Client: What surface of the target does this nanobody cover?

Consultant: The target is TusB, a sulfurtransferase complex subunit from Nitrincola. The binder covers its C-terminal end: a helix with exposed hydrophobic side chains, then the edge of a strand. All structures and effects on binding here are computed predictions, not laboratory measurements.

Client: The target sequence is: MTTLHTLNQAPSNVNLMQSCVGSLQPDDTLLLIEDGVYWLLNTHRAKLPAALKIKALRLDAQARGLTPLVSEVDLIEMDEFINLSVLHNKIVSWF

The starting nanobody, numbered sequentially rather than by an antibody scheme, is: QVQLQESGGGLVQAGGSLRLSCAASGRTGRIYVTGWFRQAPGTEREFVAAIMVSEGSTYYADSVKGRFTISIDKAKNTVYLQMNSLKPEDTAVYYCAALAYEGGNEQKAYWGQGTQVTVSS

The two are predicted to dock like this:
Amino acid sequence: MTTLHTLNQAPSNVNLMQSCVGSLQPDDTLLLIEDGVYWLLNTHRAKLPAALKIKALRLDAQARGLTPLVSEVDLIEMDEFINLSVLHNKIVSWF
Amino acid sequence: QVQLQESGGGLVQAGGSLRLSCAASGRTGRIYVTGWFRQAPGTEREFVAAIMVSEGSTYYADSVKGRFTISIDKAKNTVYLQMNSLKPEDTAVYYCAALAYEGGNEQKAYWGQGTQVTVSS
């Protein structure tokens, strides 16, 4: 059993991200939603472990104008969010 | 604390149709997504279709778009998968799954036991 972690706050809340990263187990996934998608910008992403499995909802990145600034492979649609949620079996939200 | 029970599987010829049902019981009021996954022997379980319970938005794997339709009867706590134009490649065990809020900041997936669909050529 693995956990899907969602995080919705921008890099101004460094402590929330630090707590989330500290709780990750092997094969957990971090999904950025809402303002959390700002963590994928290069200057913020560089502050996170390079090997971290990290994704973001395309809808949230697109709403914030970030799509041209982040890697396409990190963006997922709602159907993949559902797939990840069910396959991980447990979801924990960081807000 | 959610139980899911699939039914409606069976043997069908290519080009045929089947309708799967998934009845939910237990603490169903917190379910926000229901859907279907499938697994053929020697493969990983794969997403087929899902429906958002409150607004009715539907999502489909590319391999089934245009052939399968997911729907929900909220009064019966039952989700359906209408499978048309079936192909031998659709042969698999089909699993019902649900996502439910568990309280606090947690959510959990629940799975049924599966129903076999076999499509003969």

Which residues meet?

Consultant: Binder framework residues F37, F47 and W111, with A50 and Y59 in CDR2 and L99 and A109 in CDR3, cover the target's helical stretch from M78 to V86. CDR3 also runs along the strand, where binder N105, Q107 and A109 pair backbones with target S93, I91 and N89. This design is our first template, the best so far against which each mutant is compared.

Client: Would N105S/E106W be a step backward for this binder?

Consultant: Yes, predicted binding worsens greatly. In the template, binder N105 hydrogen-bonds to target S93 and lies against F95, while E106 forms a salt bridge with target K90. Tryptophan cannot supply that charge, but the mutant has no reliable pose to show which change matters.

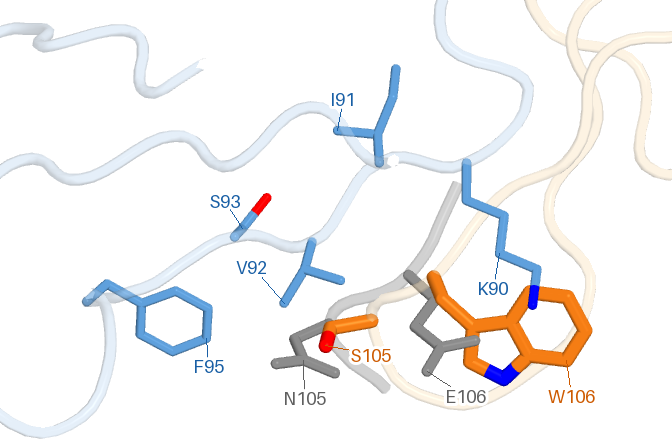
N105S/E106W near target K90, S93 and F95, with old side chains gray, new ones orange and target residues blue. Throughout, dashed lines are the polar contacts of just the one model drawn; the text goes by what most predictions agree on, which may be fewer bonds.

Client: Does L99Q/N105A/E106W make the association less stable?

Consultant: Yes, far less stable in the model, with no dependable placement. Binder L99 rests on target S85 and V86, where polar glutamine may fit poorly. The side chains at 105 and 106 also give up their hydrogen-bonding ability and charge, respectively.

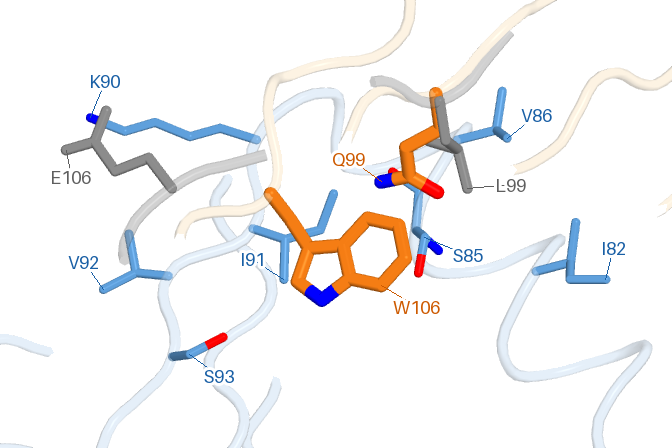
E106W and L99Q overlaid on the template's pose, near target S85, V86 and K90.

Client: Would you expect M52L/Q107W to loosen the binder's hold?

Consultant: Yes, I expect it to loosen sharply. Binder M52 has no steady contact to lose, whereas Q107 lies against target I91. A bulky tryptophan might crowd the strand pairing, though the mutant's position is too uncertain to tell.

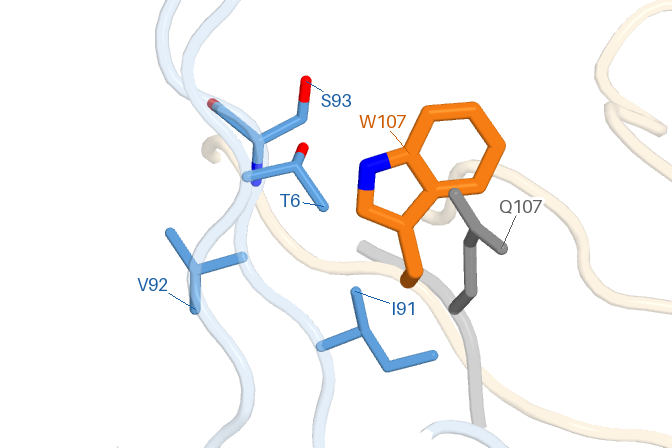
Q107W beside target T6, I91 and S93.

Client: Does M52F/A109P lose or gain affinity relative to the template?

Consultant: It gains a great deal of predicted affinity and becomes the template. Binder F52 reaches target M78 and I82, which methionine did not steadily touch. P109 stays on target V86 but, lacking an amide hydrogen, drops the backbone bond to N89. Binder E106 also stops packing against K90. Better hydrophobic coverage and a stiffer CDR3 could both contribute.

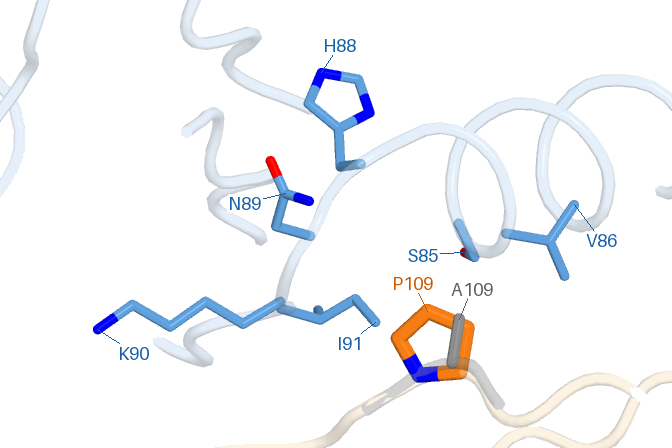
A109P beside target V86, N89 and I91.

Client: Does N105S/K108E leave affinity intact?

Consultant: No, computed affinity drops steeply, and no convincing pose emerges. Serine shortens binder N105 at its contact with target S93 and F95. K108E reverses a charge that only grazes target N89 and I91. Either could be responsible.

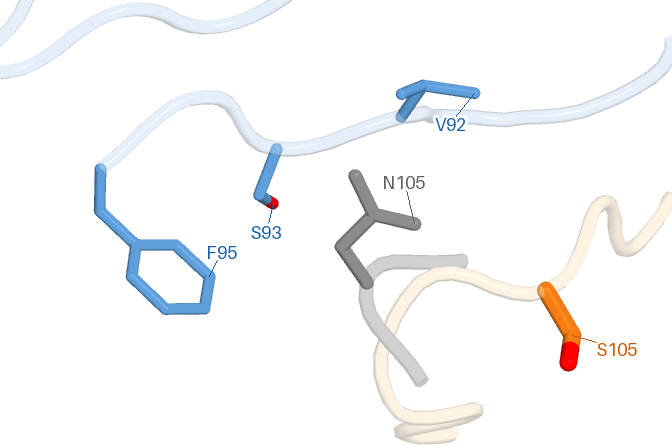
N105S overlaid on the template's pose, near target S93 and F95.

Client: Would Y32F/G103S/Q107R be a step backward?

Consultant: Yes, a large one in the prediction, and the contacts do not explain it. Binder positions 32 and 103 have no steady target contact before or after. R107 keeps glutamine's interactions with target I91 and S93 and even adds a hydrogen bond to T6.

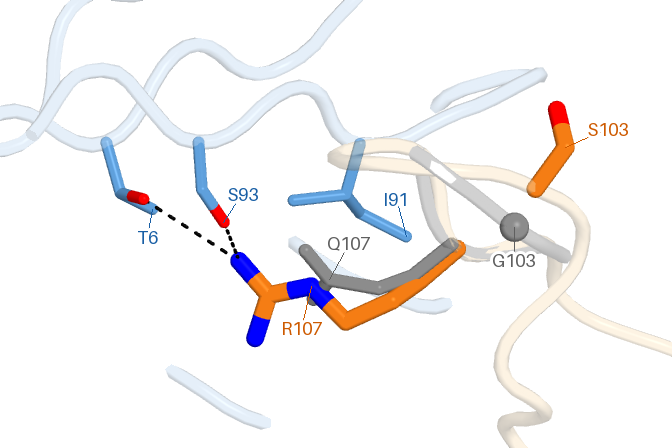
Q107R and G103S, with target T6, I91 and S93.

Client: Does V33T/Y59F/P109Y destabilize the association?

Consultant: Yes, the modelled association becomes much less stable, with no trustworthy pose. Binder V33, which brushes target I82, turns polar, and Y59, on target M78, loses its hydroxyl. Replacing compact P109 with tyrosine may also crowd target V86.

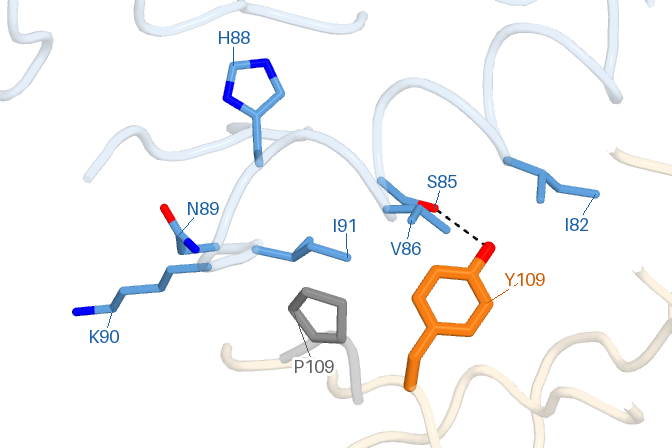
P109Y beside target S85, V86 and N89.

Client: Would you expect Y59H/L99F to loosen the hold?

Consultant: Yes, the predicted hold is far looser, and the binder's placement is uncertain. Histidine offers target M78 a smaller, more polar ring, and phenylalanine may be too large for leucine's place against target S85 and V86.

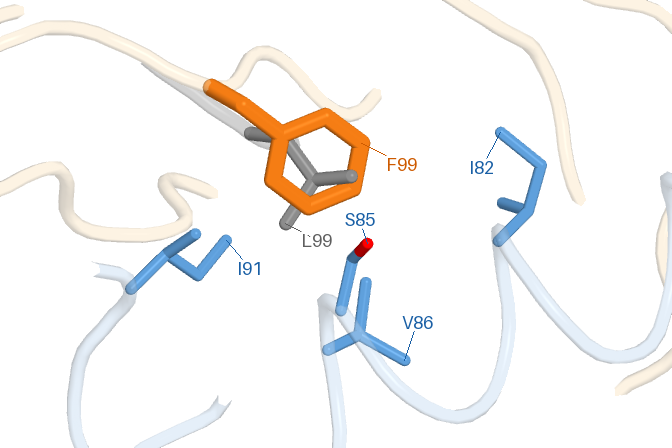
L99F beside target I82, S85 and V86.

Client: Does V53R/N105T/Q107K lose or gain affinity?

Consultant: It loses heavily in the model. Binder T105 keeps the backbone pairing with target S93 and still touches F95, but loses asparagine's extra bond and packing at S93. K107 preserves glutamine's contacts, and position 53 stays off the target. These small differences hardly explain so large a drop.

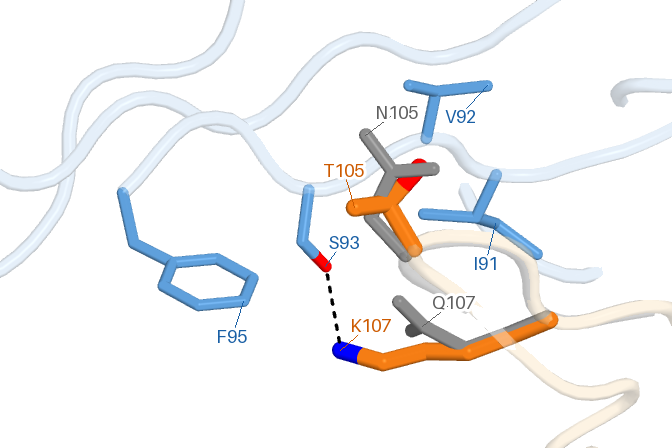
N105T and Q107K along target I91, S93 and F95.

Client: Is affinity intact with L99R/P109H?

Consultant: No, predicted affinity falls a long way. Both binder residues lie against target V86 in the template, and both become larger and more polar. That plausibly suits a hydrophobic patch badly, but there is no reliable pose to confirm it.

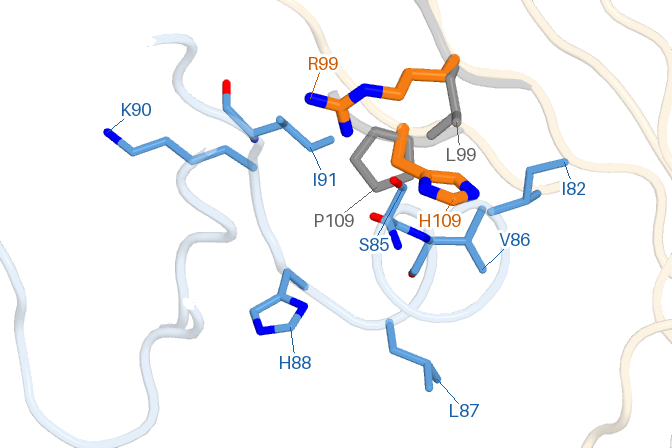
L99R and P109H overlaid on the template's pose, around target S85 and V86.

Client: Would F52Q/L99V/N105A set the binder back?

Consultant: Yes, computed binding is much worse, with no credible pose. The changes remove the binder's ring from target M78 and I82, shorten the side chain on S85 and V86, and strip the amide near S93. With three contacts altered together, none can be singled out.

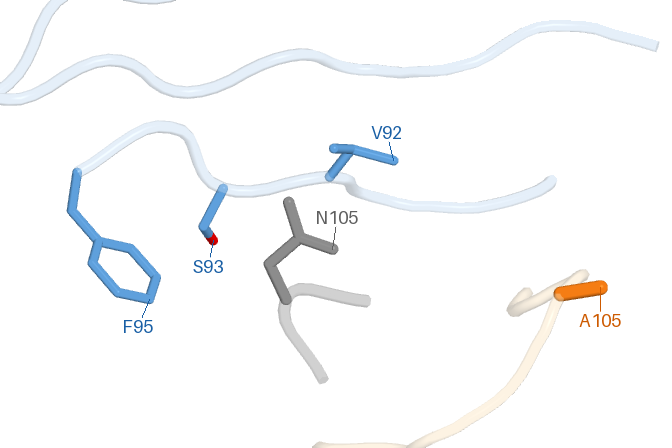
N105A overlaid on the template's pose, near target S93 and F95.

Client: Does F52Y/L99Y make the association less stable?

Consultant: Yes, markedly so in the prediction, and the binder's position is unresolved. Binder 52 gains a hydroxyl near hydrophobic target M78 and I82, while 99 gains a ring near S85 and V86. Either a buried polar group or crowding could account for it.

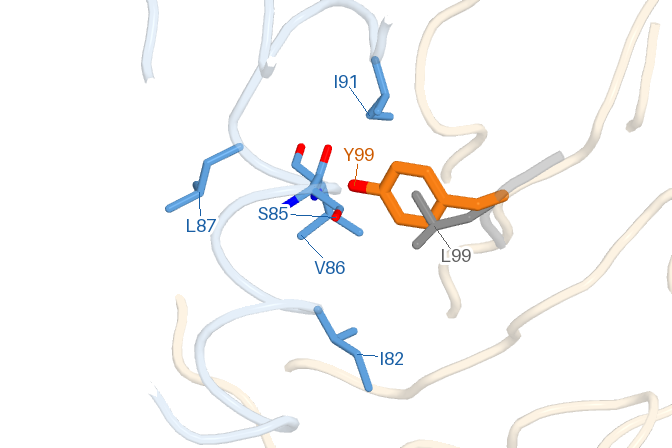
L99Y overlaid on the template's pose, near target I82, S85 and V86.

Client: Would you expect V33F/Q107R to loosen the hold?

Consultant: No, the modelled hold tightens, and this becomes the template. Where binder V33 only skimmed target I82, F33 sits against I82, S85 and V86. Its neighbors adjust: binder F52 adds target F81, Y59 adds I82, L99 trades V86 for I91, and F37 leaves N83. R107 keeps glutamine's contacts, so I suspect the ring fills a gap over the helix, though neither change is tested alone.

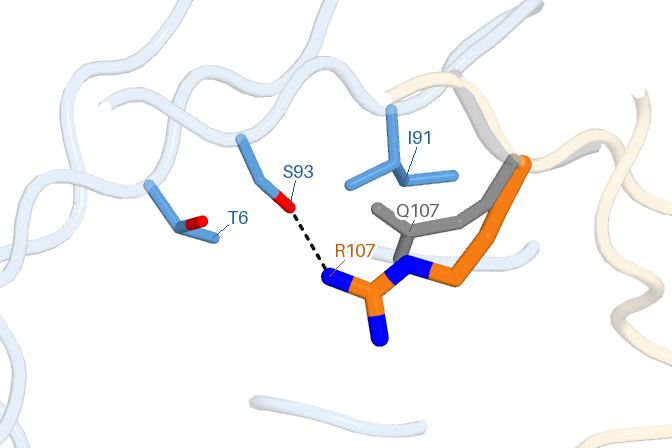
Q107R beside target T6, I91 and S93.

Client: Does F33L/A50F/F52V lose or gain affinity?

Consultant: It is predicted to lose a great deal. Binder L33 and V52 make no steady target contact, whereas the two phenylalanines covered target M78, F81, I82, S85 and V86. F50 touches only I82, as alanine did. A ring there, with a few new contacts elsewhere, apparently cannot replace that coverage.

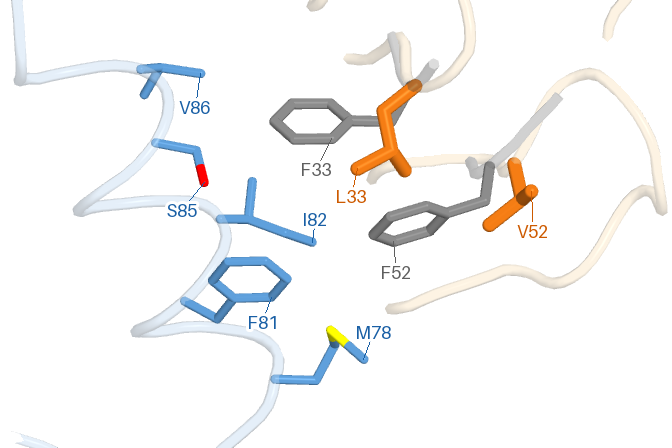
F33L and F52V facing target M78, F81, I82, S85 and V86.

Client: Does N105S/K108E leave affinity intact on the current template?

Consultant: No, computed affinity drops, though less drastically than before. Binder S105 keeps its backbone pairing with target S93 and its packing on S93 and F95, but loses asparagine's extra hydrogen bond. E108 touches target K90, as lysine did, without forming a salt bridge. The missing bond is a possible cause, but it is not isolated.

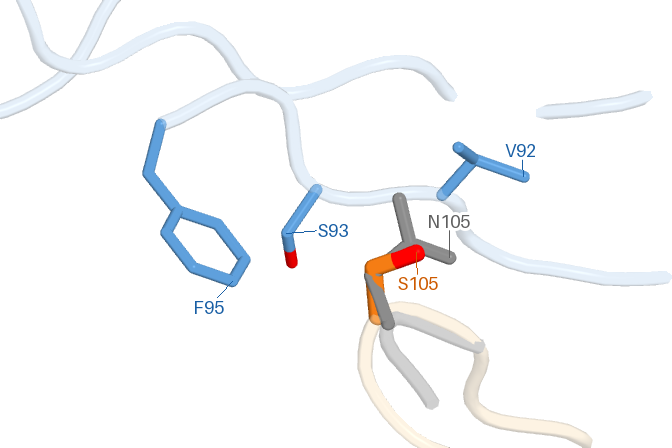
N105S beside target V92, S93 and F95.

Client: Would L99V/R107M/K108E be a step backward?

Consultant: No, the prediction is more like standing still, so the template stays. Binder V99 keeps target S85 but lets go of I91. M107 retains its backbone bond and packing with I91 while losing the hydrogen bond to S93, which suggests that bond is dispensable here. E108 moves off target K90, and binder E106 settles against it.

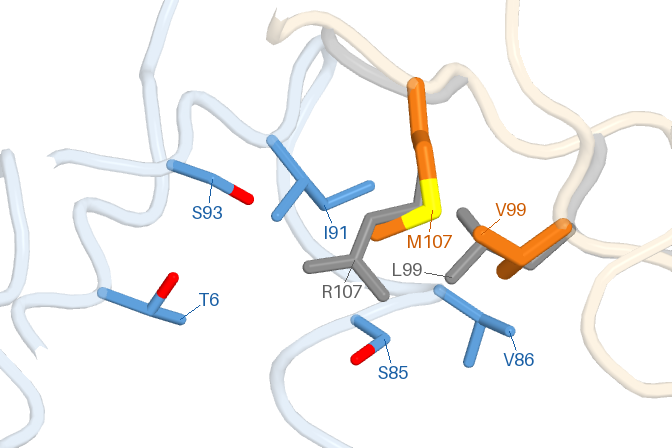
R107M and L99V near target S85, I91 and S93.

Client: Does L99V/G104E/N105S make the association less stable?

Consultant: No, the predicted association becomes more stable, and this is the new template. The contacts do not show why. Binder V99 keeps only target S85, E104 just grazes F95, and S105 retains the S93 backbone pairing and F95 contact while losing asparagine's other interactions. Replacing flexible glycine might steady the loop. Valine and serine both appear in earlier losing mutants, so their effects seem to depend on context.

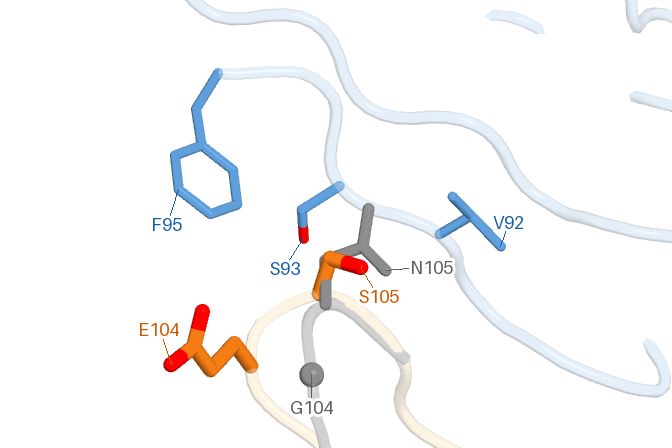
N105S and G104E near target S93 and F95.

Client: Would you expect F52Y/Y59L to loosen the hold?

Consultant: Yes, it loosens in the model. Binder Y52 makes only glancing contact with target M78, F81 and I82, where phenylalanine sat snugly. L59 keeps M78 and I82 and adds D79, but binder Y32 leaves F81 and A50 leaves I82. The added hydroxyl may disturb this hydrophobic cluster, although Y59L could share the blame.

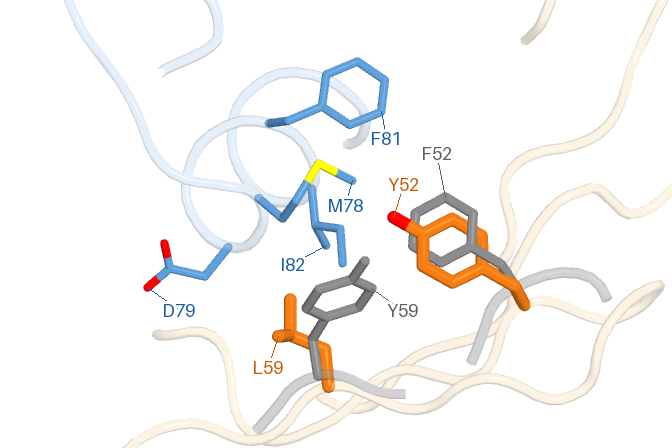
Y59L and F52Y against target M78, D79, F81 and I82.

Client: Which design is best overall?

Consultant: The one carrying V33F/M52F/L99V/G104E/N105S/Q107R/A109P. It has a confidently modelled interface and is predicted to bind far better than the start.

Its sequence is: QVQLQESGGGLVQAGGSLRLSCAASGRTGRIYFTGWFRQAPGTEREFVAAIFVSEGSTYYADSVKGRFTISIDKAKNTVYLQMNSLKPEDTAVYYCAAVAYEGESERKPYWGQGTQVTVSS

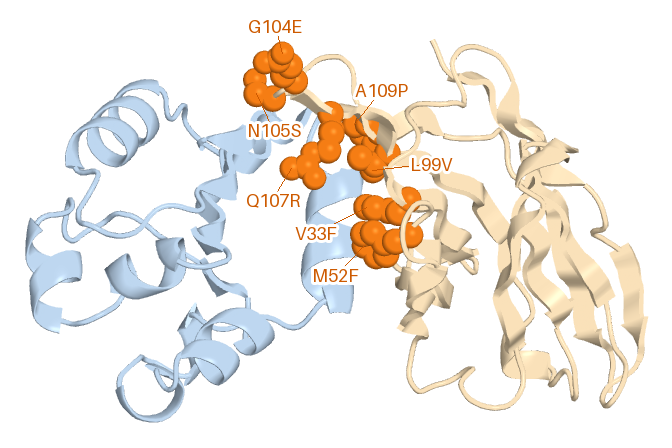
The final complex, with the target pale blue, the binder pale orange and side chains that differ from the start as orange spheres.

Client: What does this target want from a binder?

Consultant: The predictions favor broad hydrophobic coverage of target M78, F81, I82 and V86. Phenylalanines at binder 33 and 52 supply much of it, supported by Y32, F37, F47, A50, Y59 and W111. Beside target S85 and V86, they favor compact nonpolar residues: valine or leucine at binder 99 and proline at 109.

Along the strand, they favor keeping binder 105 and 107 paired with the backbones of target S93 and I91. Side chains have more latitude there: asparagine or serine at 105, and a long, flexible residue such as arginine, glutamine or methionine at 107.

They disfavor smaller or more polar replacements for the two phenylalanines, bulky or polar residues at 99 and 109, and tryptophan at 106 or 107. Because every mutant combines changes, these are patterns across combinations, and no single change has its effect established.